A tyrosine sits on a loop at one side of this binding site, next to a stretch of β-strands that mixes glycines and phenylalanines with polar and charged side chains. The site belongs to a DUF6252 family protein from Pedobacter, and the sequence shown may be just one domain of it. The binder is a 114-residue nanobody. All structures and outcomes here are computed predictions, and none comes from an experiment.

Target: NGEVWLPKGGLLDQKLDLTYDPTYAGGSFGIFANRLLSSEDKMKLSIGLTGVNKTGTYYFNNNGVIYRNSKSDCYYFENRIVSGSLTITKLDLINKFISGTFEFKLEKSGCPIINATQGRFDLKIE

Starting nanobody: QVQLVESGGGLVQVGGSLRLSCVVSGSVDNLYIIGWYRQAPGKRREMVADIFFAGVTEYAGSVKGRFTISRDNAKKTSYLQMNNVKPEDTGVYYCRLKNRRTYWGQGTQVTVSS

This is the structural model for those sequences.
Amino acid sequence: NGEVWLPKGGLLDQKLDLTYDPTYAGGSFGIFANRLLSSEDKMKLSIGLTGVNKTGTYYFNNNGVIYRNSKSDCYYFENRIVSGSLTITKLDLINKFISGTFEFKLEKSGCPIINATQGRFDLKIE
Amino acid sequence: QVQLVESGGGLVQVGGSLRLSCVVSGSVDNLYIIGWYRQAPGKRREMVADIFFAGVTEYAGSVKGRFTISRDNAKKTSYLQMNNVKPEDTGVYYCRLKNRRTYWGQGTQVTVSS
Repeated sequence: NGEVWLPKGGLLDQKLDLTYDPTYAGGSFGIFANRLLSSEDKMKLSIGLTGVNKTGTYYFNNNGVIYRNSKSDCYYFENRIVSGSLTITKLDLINKFISGTFEFKLEKSGCPIINATQGRFDLKIE
Repeated sequence: QVQLVESGGGLVQVGGSLRLSCVVSGSVDNLYIIGWYRQAPGKRREMVADIFFAGVTEYAGSVKGRFTISRDNAKKTSYLQMNNVKPEDTGVYYCRLKNRRTYWGQGTQVTVSS
């Protein structure tokens, strides 16, 4: 499931939301995404970072990735990140545009491993 | 509809402690920054504390070391633990959710008595 994170082909409706505040904590950055795979199979992903003021690679803290699926009792909240980073490849505050890639691995005892690879985003900052 | 509901306000003696809660309800997934602001009579509303989705916090200088903000993302709730309160902490405390928009609660009164 991690391999199909980018909403290419319109799998996510209008619930992909990016927020960036350059004045909070050295530059706070959040991606909040909902993915509708089919009828009632919804996925929710939240990614957050601070200190984001330039292009480069940033590593998630223990609370920086939250994942849940509507069909599962496996909720990946605090302290579930085994590994993960987000790379900002473009940060254009004039045109209000931010692009990058991400990857992460989440583990929770008794639950499936969530392994997101090749995550991409190319979004306008609102 | 997004709603922010504060609770836990009341009367507290100087040097005492009080814990405020803010529950965010409604159709909102972007809980980017939740914060607490306060307003004393005749004064502007001022920032008290903010907490980013991933746990990083910021505090007003006047409360640093005495107040602690936290959040429970599963419960969509933020808490403000107010310790060693002072008379100047008296005011109406408002919960704020900041994402691409700004949402405010109705406020809860905190009164510090000597």

Residues are numbered sequentially along each chain, not by an antibody scheme. The loop tyrosine is the target's Y24, and the nanobody meets the site mainly with CDR1 and CDR2. Each round makes a mutation in the baseline, the best design so far, and is judged against it.

## Round 1: F52D

The nanobody's F52, in CDR2, lies against the target's Y24, S28, F29, G48, L49 and T50, and its backbone hydrogen-bonds to Y24. Swapping it for aspartate is expected to reduce affinity sharply. The variant has no reliable modelled pose. A short, charged side chain probably cannot cover the surface the ring did, and is costly to bury there.

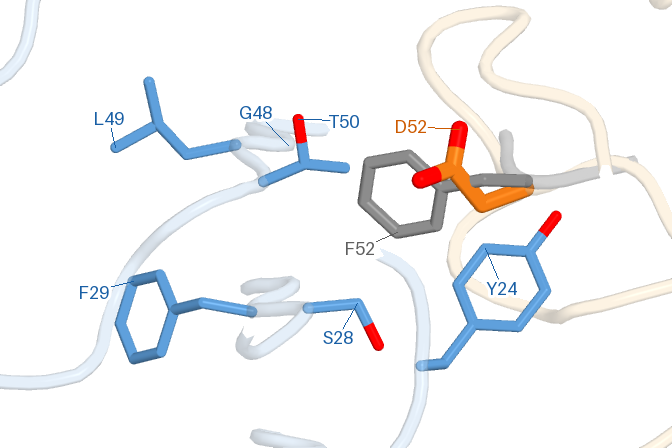
F52D laid onto the baseline pose near target Y24, F29 and G48, with the old side chain gray, the new one orange and target residues blue. Throughout, dashed lines are the polar contacts of just the one model drawn; the text counts only contacts that most of the models share.

## Round 2: A54Y

A54, also in CDR2, touches the target through a backbone hydrogen bond to N61. With tyrosine here, a large drop in affinity is expected. The complex can no longer be modelled with confidence, which suggests too little room for a big ring where the backbone comes so close to the target.

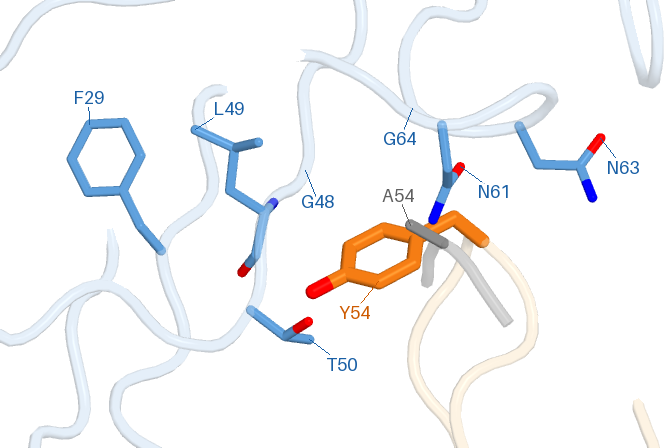
A54Y with target residues including G48, N61 and N63.

## Round 3: L31F

In CDR1, L31 only grazes the target's F32. Phenylalanine in its place is expected to reduce affinity greatly, and the binder's placement becomes uncertain. So light a contact does not explain the loss. The leucine may help shape CDR1 in a way the larger ring cannot.

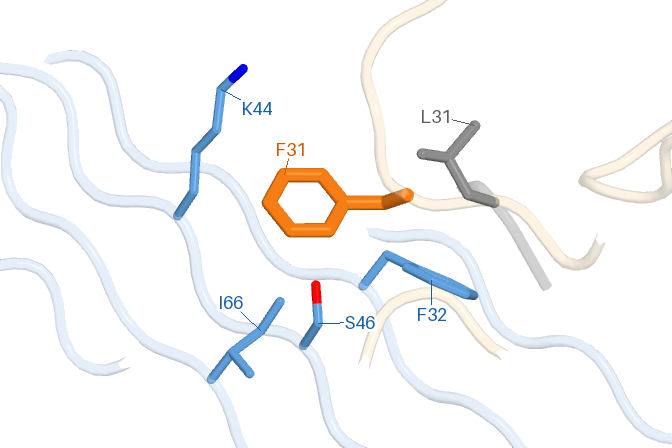
L31F with target F32, K44, S46 and I66.

## Round 4: N30I

The binder's N30, in CDR1, hydrogen-bonds to the target's D17 and T19 and rests against D17 and F32. Changing it to isoleucine brings a steep expected fall in affinity, with no dependable pose. Isoleucine is similar in size, but its side chain cannot form hydrogen bonds, so the likely problem is losing the amide that suits these polar neighbours.

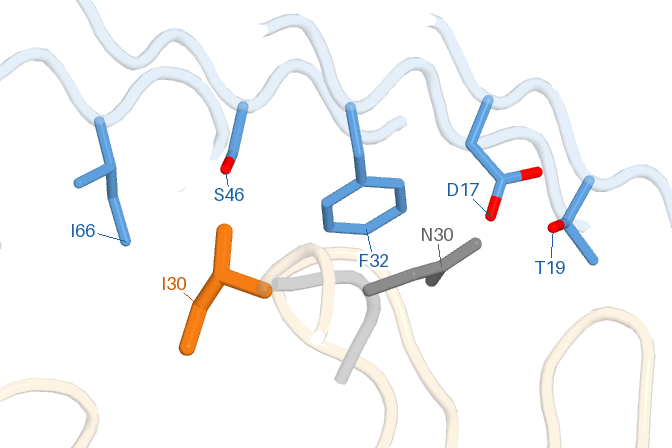
N30I laid onto the baseline pose, near target D17, T19 and F32.

## Round 5: R100K

R100, in CDR3, forms a salt bridge with the target's D17 and touches E126. Lysine is expected to leave affinity about the same. It keeps both interactions, so a positive charge on a long side chain seems to be enough. With no gain, the baseline retains arginine.

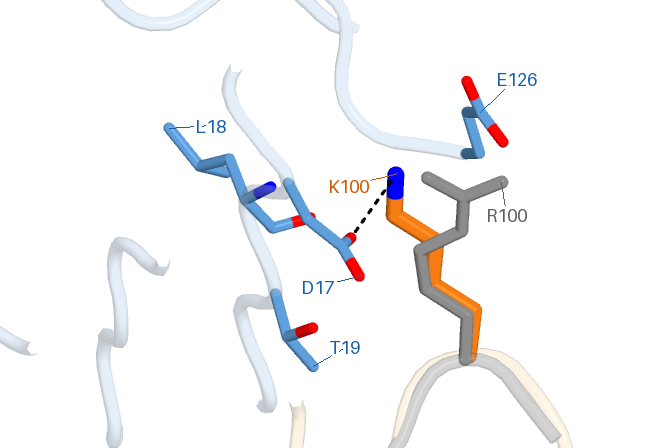
R100K with target D17, L18, T19 and E126.

## Round 6: F53D

The ring of F53, in CDR2, covers the target's F32, S46, I47, G48 and I66. An aspartate here is expected to reduce affinity severely. No trustworthy pose emerges. This patch is largely nonpolar, and a carboxylate would probably give up its surrounding water for little in return.

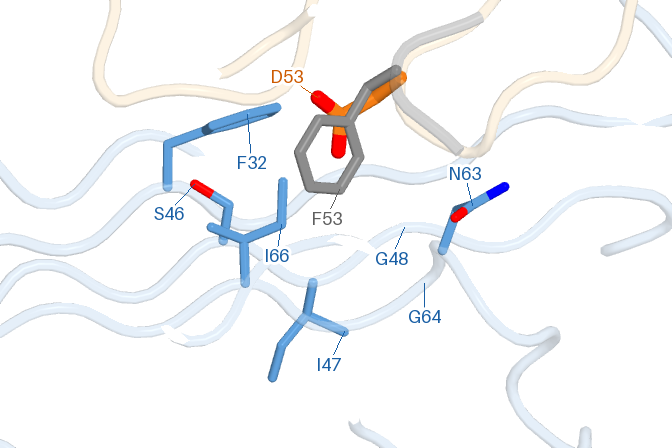
F53D laid onto the baseline pose, near target F32, S46, G48 and I66.

## Round 7: E58D

The binder's E58, in CDR2, leans on the target's Y24 and hydrogen-bonds to the backbone of A25. Shortening it to aspartate makes little difference to expected affinity. D58 still reaches Y24 but loses the bond to A25, and the binder's Y32 no longer rests against the target's D21. Neither lost contact appears to matter much. The baseline stays as it is.

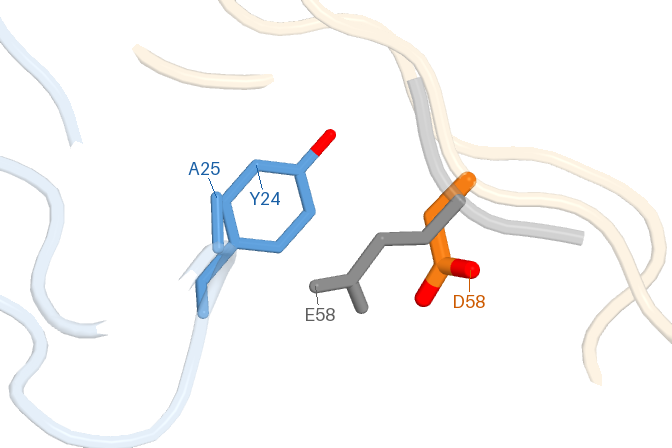
E58D with target Y24 and A25.

## Round 8: A54L

This mutation puts leucine in place of A54, whose backbone bonds to the target's N61. It is expected to reduce affinity. L54 touches the target's G48 and N63, but the N61 bond disappears. Elsewhere, the binder's Y32, F52 and N73 lose their packing with D21, G48 and I66, respectively. Together with the tyrosine result, this suggests that bulk here pushes neighbouring residues out of place.

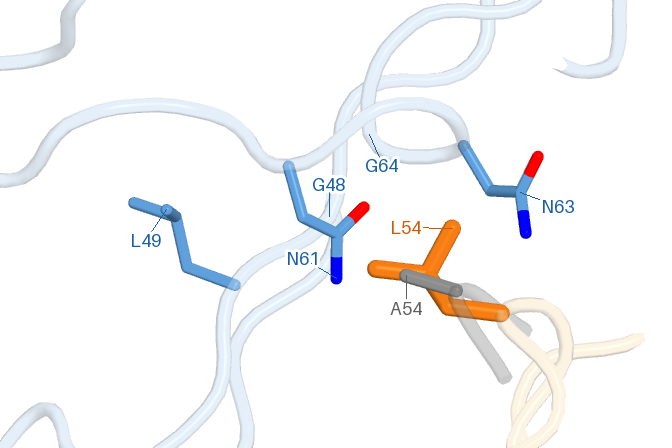
A54L with target residues including G48, N61 and N63.

## Round 9: F53N

Asparagine now replaces F53, the ring over the target's F32, I66 and the strand from S46 to G48. Expected affinity falls a long way, and the model cannot place the binder reliably. Asparagine is neutral, so charge alone is unlikely to explain the earlier aspartate result. The patch seems to disfavor small polar side chains, charged or not.

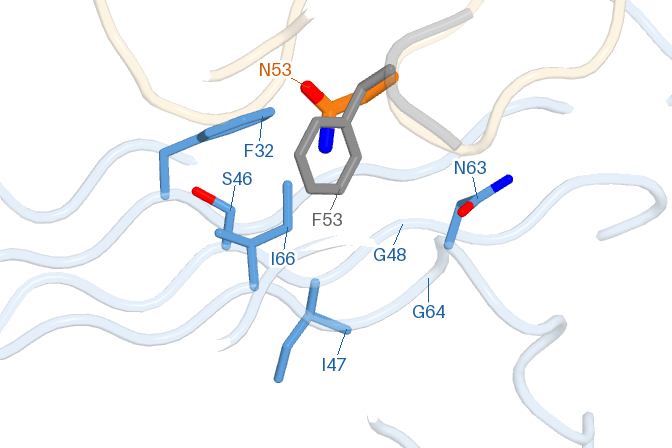
F53N laid onto the baseline pose, near target F32, S46, G48 and I66.

## Round 10: E58R

This mutation reverses the charge of E58, which contacts the target's Y24 and the A25 backbone. The arginine is expected to enhance affinity, and E58R becomes the baseline.

R58 lies against Y24, without the bond to A25. Elsewhere, the binder's D50 gains a hydrogen bond to Y24, and A54 comes into contact with the target's N63. Arginine's flat, positive end often pairs well with aromatic rings. It may suit this tyrosine better than either acid does, and help settle it against D50.

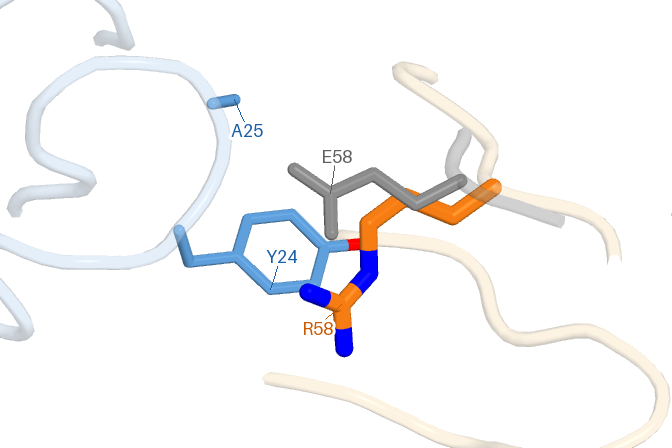
E58R with target Y24 and A25.

## Round 11: D50P

In the new baseline, D50 of CDR2 both touches and hydrogen-bonds to the target's Y24. Proline is expected to reduce affinity drastically, and leaves no credible pose. It cannot offer a side-chain hydrogen bond, and its ring constrains the backbone at the base of CDR2. Either could be responsible.

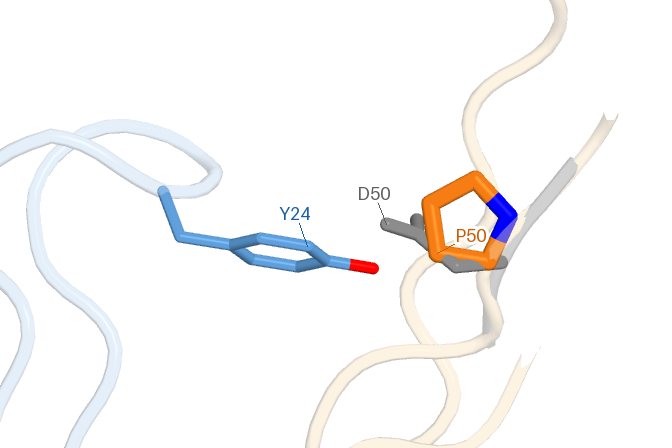
D50P laid onto the baseline pose, beside target Y24.

## Round 12: R58W

The binder's R58, resting on the target's Y24, is exchanged for tryptophan. A reduction in affinity is expected. W58 touches both Y24 and A25, but the binder loses the packing of F52 with Y24 and of D29 with K44, along with the hydrogen bond from Y32 to the D21 backbone. The rigid ring may shift the whole binder, costing more than its local contact gains. R58 stays.

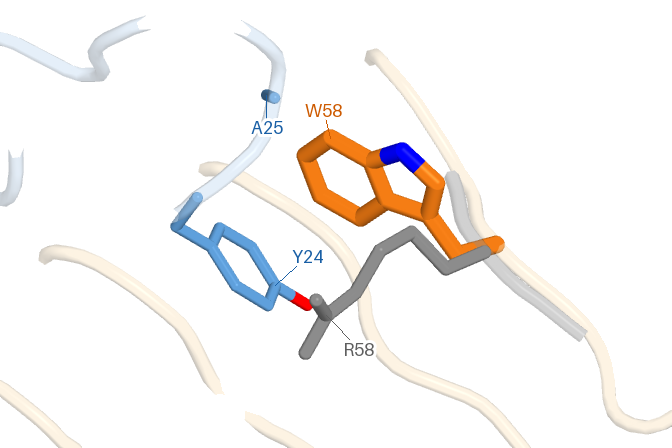
R58W with target Y24 and A25.

## Round 13: F52I

The binder's F52 currently contacts the target's Y24, S28, G48, L49 and T50. With isoleucine there, affinity is expected to be far lower. The predicted pose is unreliable, so being hydrophobic is apparently not enough. A glycine such as G48 has no side chain and leaves a shallow space on a strand, which a flat ring probably fills better than a short, branched group.

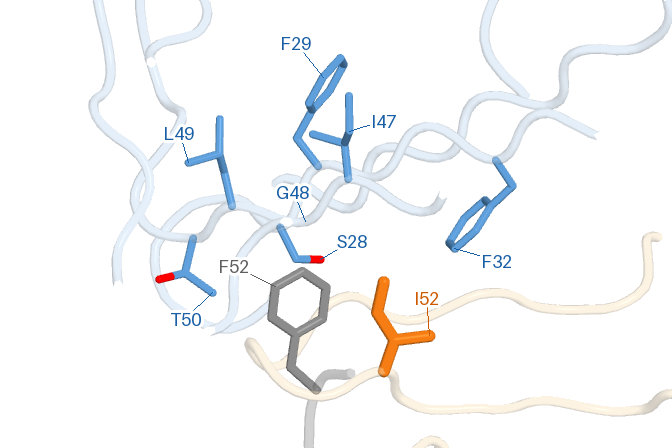
F52I with target residues including S28, F29, G48 and T50.

## Round 14: I33Y

I33, in CDR1, is another binder residue that nestles against the target's Y24. Mutating it to tyrosine is expected to reduce affinity heavily, and no convincing complex is predicted. The binder's D50, F52 and R58 already surround Y24, so an extra ring may simply not fit.

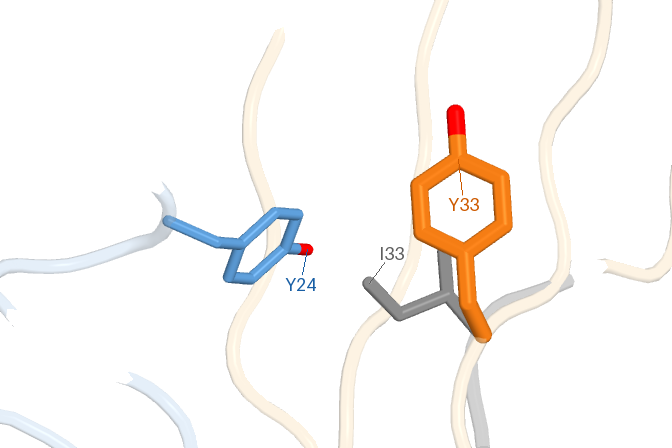
I33Y laid onto the baseline pose, beside target Y24.

## Round 15: Y32F

The binder's Y32, in CDR1, lies against the target's T19, S28 and F32. It hydrogen-bonds to the S28 side chain and to the backbones of D21 and S28. Removing its hydroxyl to make phenylalanine is expected to enhance affinity. The baseline becomes Y32F/E58R.

The hydrogen bonds are gone, but the ring keeps its packing partners and now also rests against the target's D21, F29 and G30. It may sit more snugly on the strands without the hydroxyl. A buried hydrogen bond has to repay the cost of leaving water, and these perhaps did not.

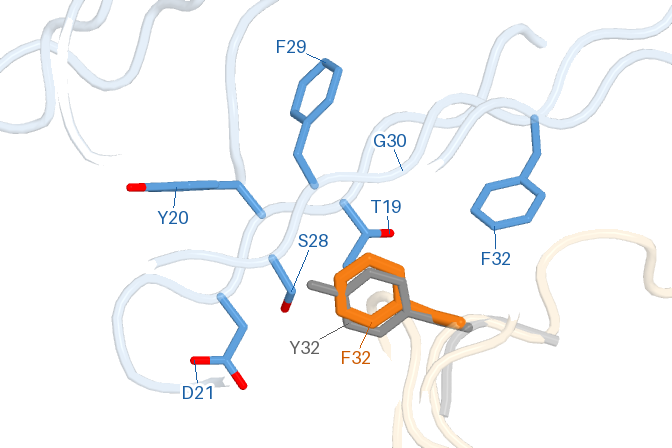
The binder's Y32F with target residues including T19, D21, S28, G30 and F32.

## Round 16: F52Y

This mutation adds a hydroxyl to F52, which contacts the target's Y24, S28, G48, L49 and T50. Affinity is expected to decline. Y52 hydrogen-bonds to the backbones of the target's F29 and L49, but loses its packing with L49 and its backbone bond to Y24. The binder's D29, V56 and N73 also lose packing with K44, T50 and I66, respectively.

Keeping a ring appears less disruptive than aspartate or isoleucine, but making room for the hydroxyl seems to loosen the fit elsewhere. F52 remains.

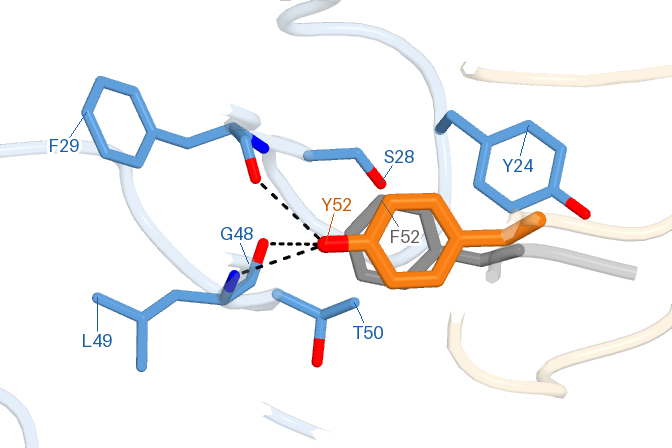
F52Y with target residues including Y24, F29, G48 and L49.

## Round 17: F53V

At this stage, the binder's F53 spans the target's F32, S46, I47 and G48. Trimming it to valine is expected to enhance affinity, making Y32F/F53V/E58R the baseline.

V53 touches only the target's F32. The neighbouring A54 now reaches G48, and the framework residue A74 trades its contact with the target's F77 for packing and a backbone hydrogen bond with Y75. F52 loses its backbone bond to Y24. The smaller side chain may let the binder reseat itself while staying nonpolar, unlike aspartate and asparagine. Those were tried in an earlier baseline, so the comparison is indirect.

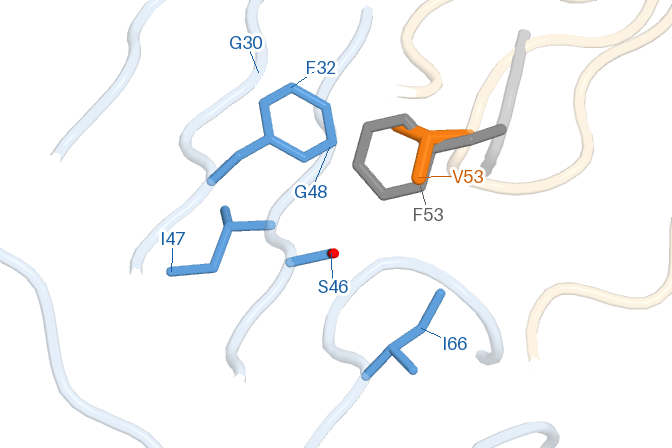
F53V with target residues including F32, S46, G48 and I66.

## Round 18: N30R

The binder's N30 still hydrogen-bonds to the target's D17 and T19 and touches F32. Arginine here is expected to reduce affinity by a wide margin, with the pose left in doubt. Although a positive charge could complement D17, this side chain is probably too long for the space. Read alongside isoleucine, the result suggests a need for a side chain that is both compact and polar.

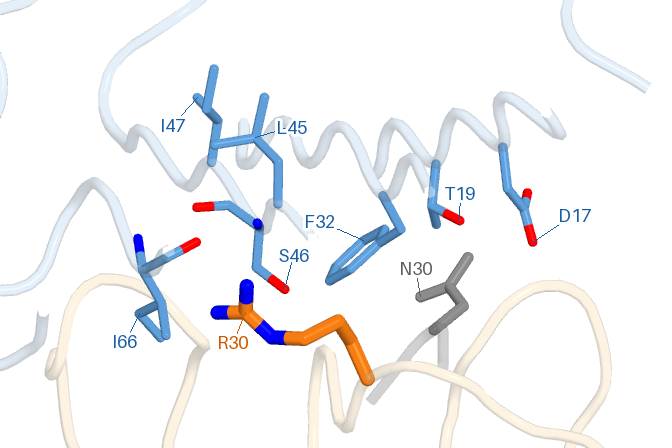
N30R laid onto the baseline pose, near target D17, T19 and F32.

## Round 19: D29K

D29, in CDR1, forms a salt bridge with the target's K44 and a hydrogen bond with N34. Switching it to lysine is expected to cause a major loss of affinity. The binder adopts a different pose, in which K29 has no consistent contact with the target. Replacing attraction to K44 with repulsion is the likely cause.

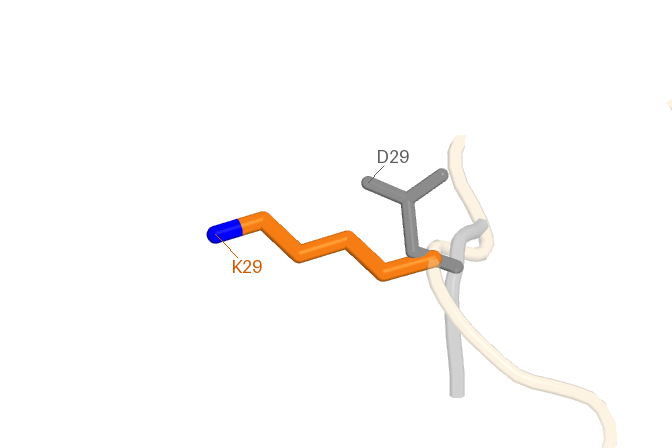
D29K with the baseline binder laid onto the new pose, where no target residue is close enough to be drawn.

## What the predictions favor

The best design overall is Y32F/F53V/E58R. It is expected to have much higher affinity than the starting nanobody, and its interface is predicted with confidence.

Final nanobody: QVQLVESGGGLVQVGGSLRLSCVVSGSVDNLFIIGWYRQAPGKRREMVADIFVAGVTRYAGSVKGRFTISRDNAKKTSYLQMNNVKPEDTGVYYCRLKNRRTYWGQGTQVTVSS

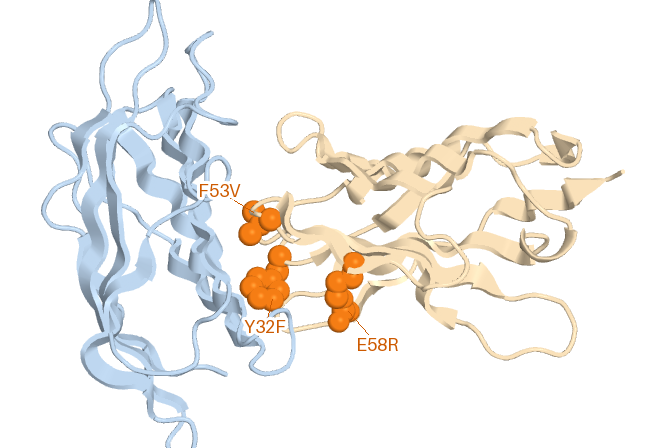
The whole final complex, with the target pale blue, the binder pale orange and the side chains that differ from the start as orange spheres.

The predictions favor plain phenylalanine rings at binder positions 32 and 52, lying over the strands near the target's G30 and G48. Tyrosine does less well at both, despite its extra hydrogen bonds. Next to position 52, the preference is for small nonpolar side chains: valine at 53, against the target's F32, and alanine at 54.

Around the target's Y24, the favored binder residues are I33, a hydrogen-bonding D50 and an arginine at 58. The polar part of the site calls for matched partners: an acid at binder position 29 for the target's K44, a compact asparagine at 30 for D17 and T19, and either arginine or lysine at 100 for D17.

The changes to avoid are added bulk at binder positions 31, 33 and 54, tryptophan at 58, proline at 50, a non-aromatic residue at 52 and a small polar one at 53. Isoleucine or arginine at 30 and a positive charge at 29 are also disfavored. Across this site, the predictions tend to reward side chains that let the whole interface fit, even when they make fewer contacts themselves.